# Substitutions in a minibinder against a DUF4423 domain-containing protein

The target was a DUF4423 domain-containing protein from Actinomycetes.

Target sequence: MVIMSSTIFNSQFENCMRLLVALDKLETAVTATELADADFAATYARHFGLGRTDLHGSTAFVNAIYTQRRSKAHEAIQLLVAHGYAYADHAGDVPRFTISESGAHLVSHVSSSYAQHYQRYVAAALAALRNDTLHLIGVKEEA

Starting minibinder: NSVLSKFVLDLFIQFLKEAAQEYRDYMKEAKENGASKEEVEEFVRQLAQRVKNATGLVEGMMEAN

Co-folded model of the target and the binder:
Amino acid sequence: MVIMSSTIFNSQFENCMRLLVALDKLETAVTATELADADFAATYARHFGLGRTDLHGSTAFVNAIYTQRRSKAHEAIQLLVAHGYAYADHAGDVPRFTISESGAHLVSHVSSSYAQHYQRYVAAALAALRNDTLHLIGVKEEA
Amino acid sequence: NSVLSKFVLDLFIQFLKEAAQEYRDYMKEAKENGASKEEVEEFVRQLAQRVKNATGLVEGMMEAN
Repeated sequence: MVIMSSTIFNSQFENCMRLLVALDKLETAVTATELADADFAATYARHFGLGRTDLHGSTAFVNAIYTQRRSKAHEAIQLLVAHGYAYADHAGDVPRFTISESGAHLVSHVSSSYAQHYQRYVAAALAALRNDTLHLIGVKEEA
Repeated sequence: NSVLSKFVLDLFIQFLKEAAQEYRDYMKEAKENGASKEEVEEFVRQLAQRVKNATGLVEGMMEAN
């Protein structure tokens, strides 16, 4: 059996670049869980009712791949902070992340069709998560 | 130049190596298991789309700098 291509394309590059674009678009401080969940929903936006397309293809195994995507997203967030592309703010109950000036500059001209759809979907996904109108199957217990 | 940081370049090169490895692994497994022409074509289409998406992001970053 061949694992669906979304597992293959869960690379550090893909996760770091998507999440950097997301932090730039969202213009609000987000927790790691919020960012990871919004990113996952944005790449399967049709499955989650957020748009007309699933940017990463068929959704037959969406629930099965969620844990891997979340884990890789958390790794990517830390890598962005370590390289100065994102800031971690530890003032609240959990760390919240924003894009740095270097991160914003790096993605300032990203304008492909893929990026434009992703940007719209990730913003919609965060809003839905914060309004408790989006539920990810296989999601960890409420924290 | 300082246009494309070592961080982005190193990650992009790693991505390309992983994509190439997965292509080879898939094609070997598909041949051994007798995958249909339609199944193979869908894998190749998805792979090409994801490489195109990744390349588009790198090109945008080069233009910013």

All structures and binding effects described here were predicted by computation, and none was measured in a laboratory.

## L47S/L57P

The double mutant L47S/L57P came out behind the starting design in the prediction and was dropped. Both positions lay in the binder's second helix. L57 had grazed target M17, V110, Y114 and A115, whereas P57 rested against V110, and binder S47 picked up a contact with target F9. The whole binder also shifted on the target. Proline lacks the backbone NH that helices use for hydrogen bonding, so it was the likelier culprit, but neither substitution was tested alone.

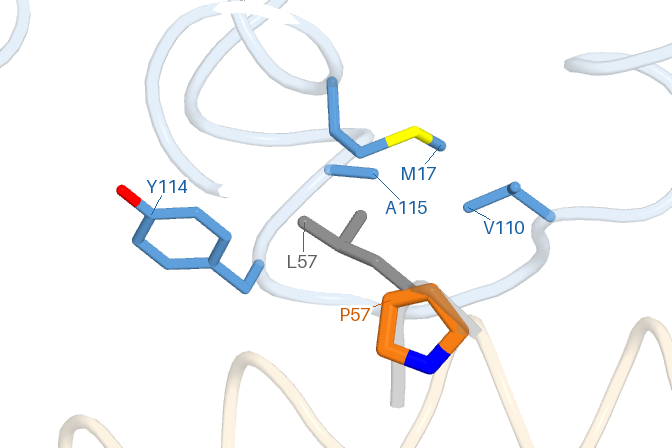
L57P, with the old side chain in gray, the new one in orange, and target M17, V110, Y114 and A115 in blue. These views use one predicted model apiece and draw its polar contacts as dashes; the discussion ignores those that don't recur across predictions.

## F12M/R50H

Computed binding stayed about level with F12M/R50H, so the starting sequence remained the working design. On the binder's first helix, M12 met target F13 as F12 had. On the second, H50 kept the contact R50 had made with target F9 and added hydrogen bonds to target E14 and the I8 backbone. Other contacts appeared along that helix while binder A64 lost target H109, with no net advantage.

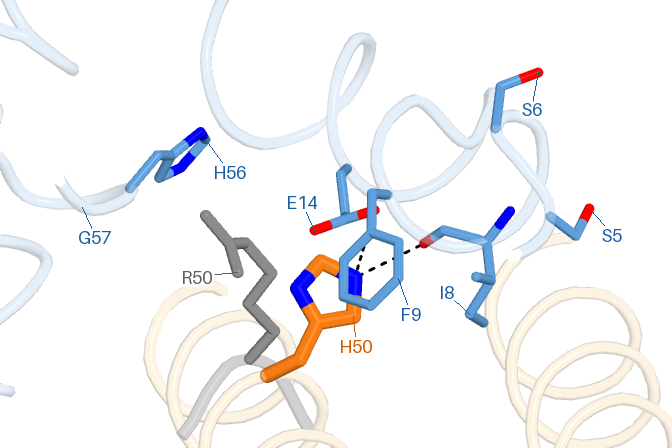
R50H near target I8, F9 and E14.

## A54M

A54M made little difference to the prediction and was not kept. The alanine, in the binder's second helix, had contacted target F13, and methionine reached E14 and Y114 as well. There appeared to be room for a longer side chain here, but no reward for using it.

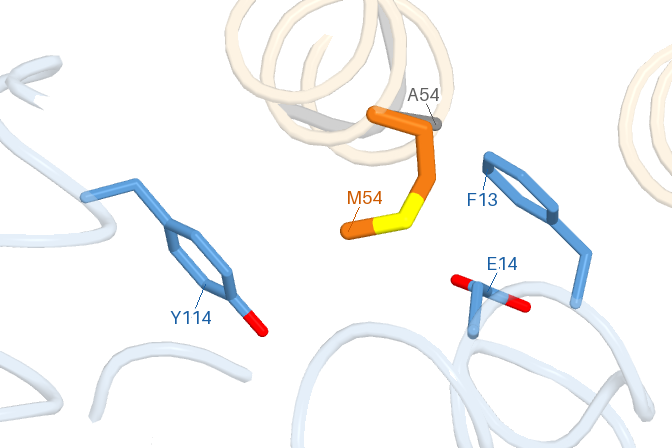
A54M alongside target F13, E14 and Y114.

## G60D

G60D gave a predicted gain, and this mutant became the working design. Glycine, late in the binder's second helix, had only brushed target H109 and V110. Aspartate lay against both and hydrogen-bonded to the backbone of target S111 and S112. Nearby, binder L57 settled against target V110, and the backbone of binder A64 formed a hydrogen bond to target H109.

A carboxylate suits the exposed backbone NH groups of a loop. Still, the benefit may have come more simply from placing a side chain against that loop, or from removing a flexible glycine from a helix.

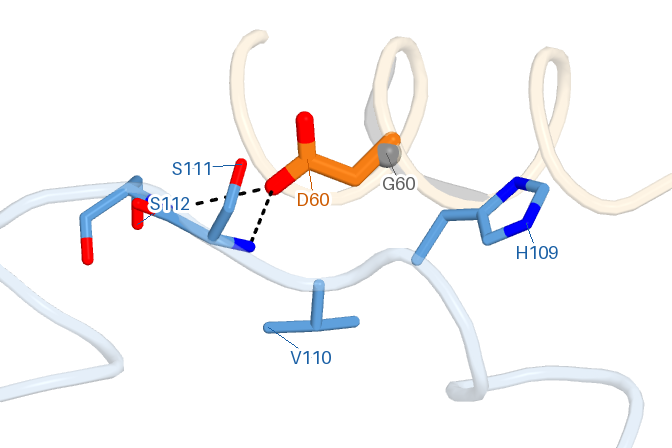
G60D beside the target loop of H109, V110, S111 and S112.

## E63Q

The calculation was indifferent to E63Q, and glutamate stayed. Near the end of the binder's second helix, E63 had leaned on target H109, which the neutral glutamine hardly reached. Neither the charge nor that contact seemed to contribute much.

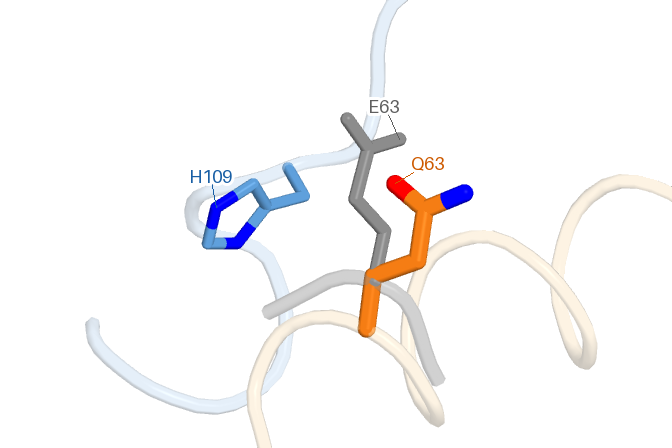
E63Q next to target H109.

## S5P/N33Q

S5P/N33Q was favored by the calculation, and both substitutions entered the working design. In the loop before the binder's first helix, S5 had made only a glancing contact with target Y85, whereas P5 sat against target L106. Binder position 33, in the first helix, remained at the fringe of target M1 with either amide.

The contacts pointed to proline, whose ring offers a nonpolar surface to a leucine and restricts the backbone ahead of a helix. Without the single mutants, however, the gain belonged to the pair.

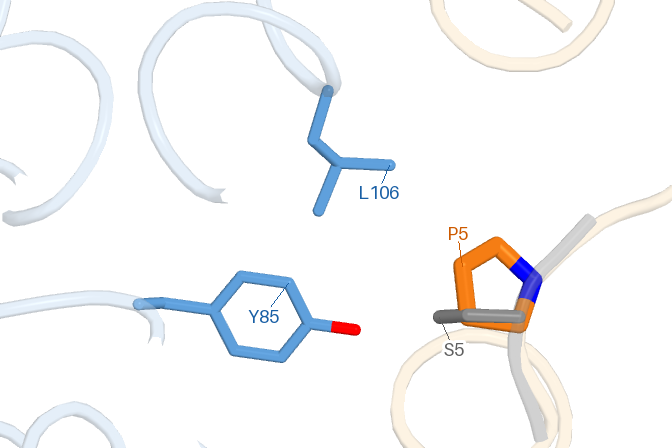
S5P with target Y85 and L106.

## E39F/R50W

Computed binding went down with E39F/R50W, and the pair was discarded. Both sites were in the binder's second helix. In the working design, R50 contacted target I8 and F9 and formed a salt bridge with E14. Tryptophan spread over target T7, I8, F9 and E14 and hydrogen-bonded to E14, but could not pair with its charge. Binder F39 had no persistent partner, where E39 had skimmed target M1 and V2.

Losing the salt bridge was at best a partial explanation, since histidine at position 50 had been tolerated in an earlier background. The bulk of tryptophan or the unpartnered phenylalanine could also have been responsible.

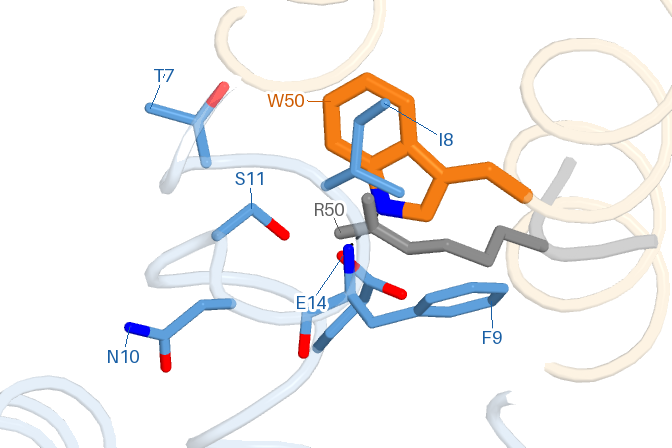
R50W among target T7, I8, F9 and E14.

## L11A

The L11A mutant was expected to be a weaker binder, so leucine was retained. From the binder's first helix, L11 had reached target F13 and C16. Alanine reached only F13, and binder F7, a helical turn away, lost its contact with target L80. The shorter side chain probably left a gap in this hydrophobic patch and gave its neighbor less support.

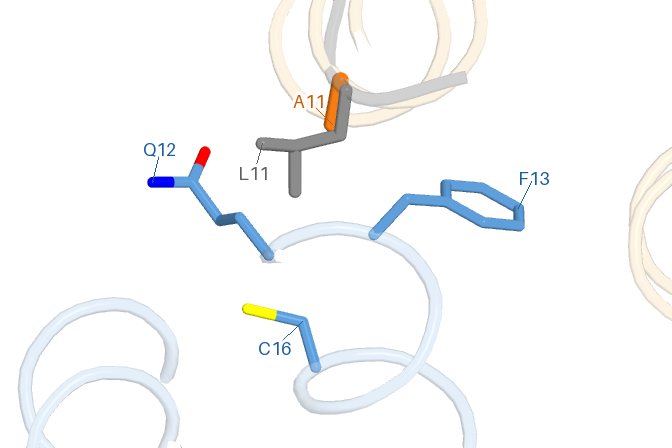
L11A facing target Q12, F13 and C16.

## D60N

D60N left computed binding essentially unchanged and was not adopted. Asparagine preserved the contacts with target H109 and V110 but lost the hydrogen bond to the S111 backbone. This suggested that the earlier gain over glycine depended on neither the negative charge nor that bond, and had more to do with having a side chain against the loop.

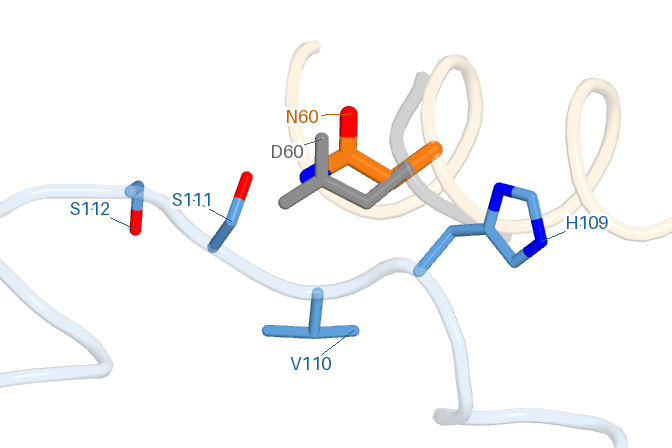
D60N with target H109, V110, S111 and S112.

## F7Y/F15T

F7Y/F15T produced a large predicted loss and was rejected. In the binder's first helix, F7 had nestled among target C16, L79, L80, H83 and Y85, of which tyrosine retained only H83. Binder F15 had covered target F13 and E14, while threonine instead touched and hydrogen-bonded to target S11. Binder V8 gained a contact with target Y85.

Either substitution could plausibly have done harm. A hydroxyl is costly to bury in a largely nonpolar pocket, and threonine is too small to replace an aromatic ring. Because they came together, their shares of the loss could not be separated.

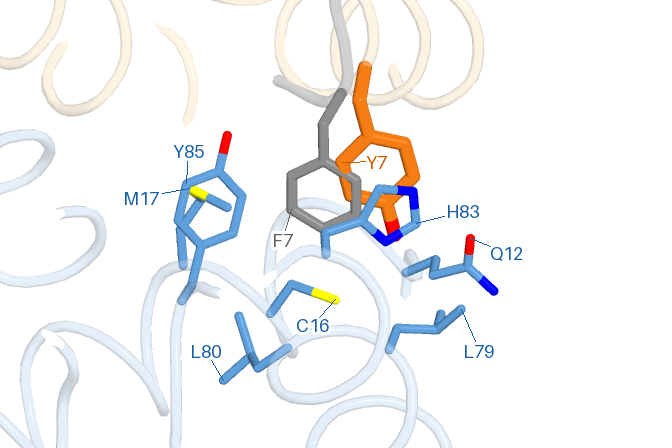
F7Y with target C16, L79, L80, H83 and Y85.

## A64S

A64S came out about even in the prediction, and the working design kept alanine. At the end of the binder's second helix, A64 already used its backbone to hydrogen-bond to target H105 and H109. Serine had bonds to both of these, plus target S108 and the L106 backbone. Such bonds may have done little more than replace those the same groups would make with water.

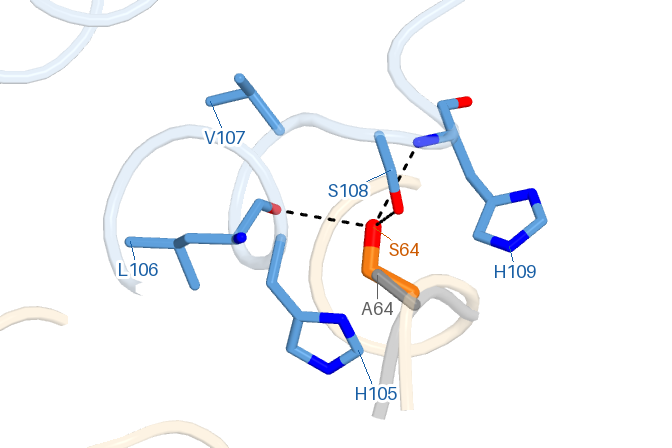
A64S beside target H105, L106, S108 and H109.

## Q46A

Neither a gain nor a loss was predicted for Q46A, which was set aside. Glutamine in the binder's second helix had rested on target F9, and alanine was almost out of reach of it. That particular contact appeared dispensable.

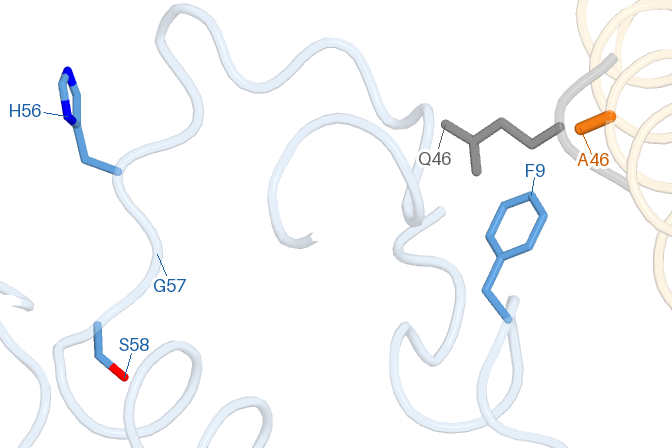
Q46A near target F9, H56, G57 and S58.

## E22F

With E22F, computed binding went up, and the substitution joined the working design. Glutamate in the binder's first helix had contacted target S5 and I8, with a hydrogen bond to S5. Phenylalanine engaged target M4 and F9 instead. Binder F15 and E18 also gained contacts with target F9, and F15 reached target S11.

The target's N-terminal stretch carries several hydrophobic side chains. An aromatic ring probably helped gather some of them against the helix, which could have outweighed the lost hydrogen bond.

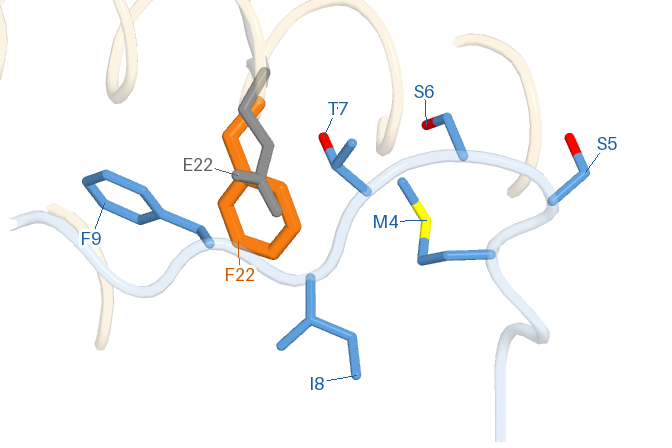
E22F along the target segment from M4 to F9.

## A30W

A30W was neither favored nor disfavored by the calculation and went no further. Alanine in the binder's first helix had lightly touched target V2, and tryptophan found no lasting contact despite its size. Binder F22 lost target M4, and binder Y26 and Q33 lost target V2, while binder N65 gained a hydrogen bond to target H105. Contacts with the very tip of the target chain seemed to count for little.

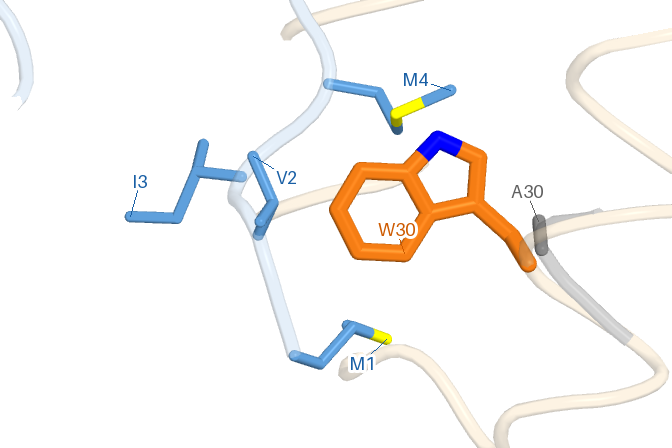
A30W with target M1, V2, I3 and M4.

## Y26V

The Y26V mutant was expected to bind about as well as the working design, which kept its tyrosine. From the binder's first helix, Y26 had lain against target V2 and M4, whereas valine only grazed I3. Binder E29 and Q33 also lost contacts with that segment, though binder F22 gained target T7 and the backbone of binder E63 bonded to target H109. Again, the target's first few residues looked like a minor part of the interface.

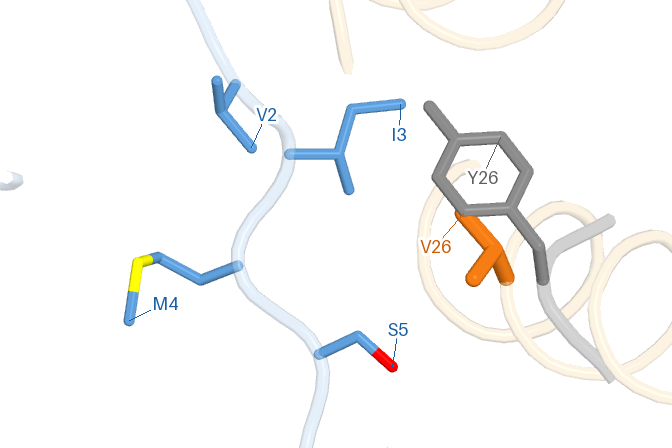
Y26V near target V2, I3, M4 and S5.

## D60E

Computed binding held steady with D60E, so aspartate remained. The longer glutamate gave up target H109, stayed against V110 and formed a hydrogen bond to S111. Aspartate, asparagine and glutamate had now performed alike, and all touched target V110. That shared contact, or simply the absence of glycine, was the most economical explanation.

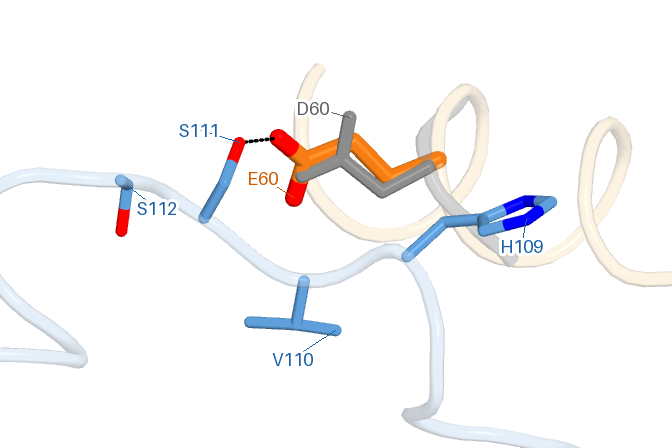
D60E beside target H109, V110, S111 and S112.

## E63N

E63N had no appreciable predicted effect and was not carried forward. By this stage binder E63 was only marginally in contact with target H109, as was the asparagine replacing it. A distant contact between binder Q33 and target I3 disappeared without evident cost. As with glutamine, the position appeared tolerant of a neutral polar residue.

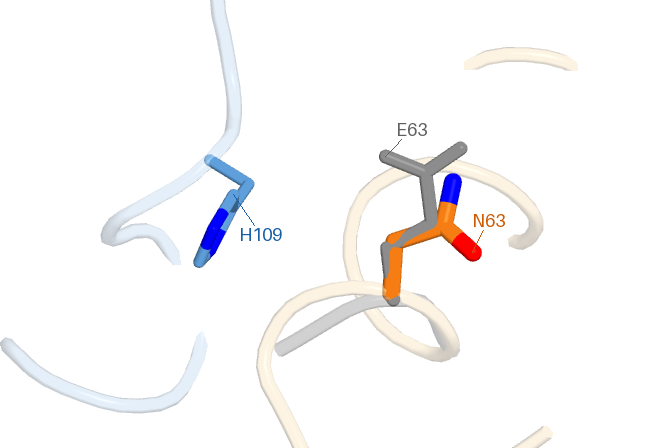
E63N with target H109.

## The best design and what the target wants

The best design overall was G60D/S5P/N33Q/E22F. It came out far ahead of the starting sequence in the prediction, and its interface was modelled with confidence.

Final sequence: NSVLPKFVLDLFIQFLKEAAQFYRDYMKEAKEQGASKEEVEEFVRQLAQRVKNATGLVEDMMEAN

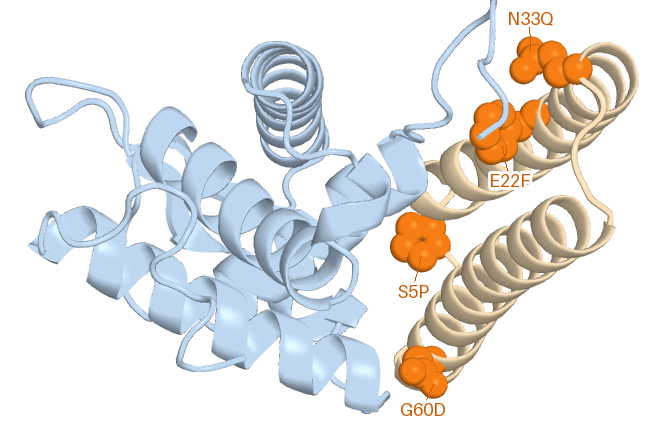
The final complex, with the target in pale blue, the binder in pale orange and the side chains that differ from the start as orange spheres.

The predictions favored large hydrophobic side chains along the binder's first helix: F7 in the pocket of target C16, L79, L80, H83 and Y85, L11 against target F13 and C16, F15 across target F9, F13 and E14, and F22 against target F9. Single substitutions supported L11 and F22, while the evidence for F7 and F15 was joint.

At the edges, the calculation preferred aspartate to glycine at binder position 60, facing target V110, with asparagine or glutamate serving about as well. It also favored binder P5, against target L106, in combination with Q33. Binder R50 paired with target E14, although histidine was tolerated alongside F12M. The substitutions tried at binder positions 26, 30, 46, 54, 63 and 64 made little difference, even when they added contacts.

The changes to avoid, according to the predictions, were shrinking binder L11 to alanine, the L47S/L57P pair that put proline inside a helix, and the E39F/R50W pair that traded charges for bulky rings. Most disfavored of all was replacing binder F7 and F15 together with more polar side chains.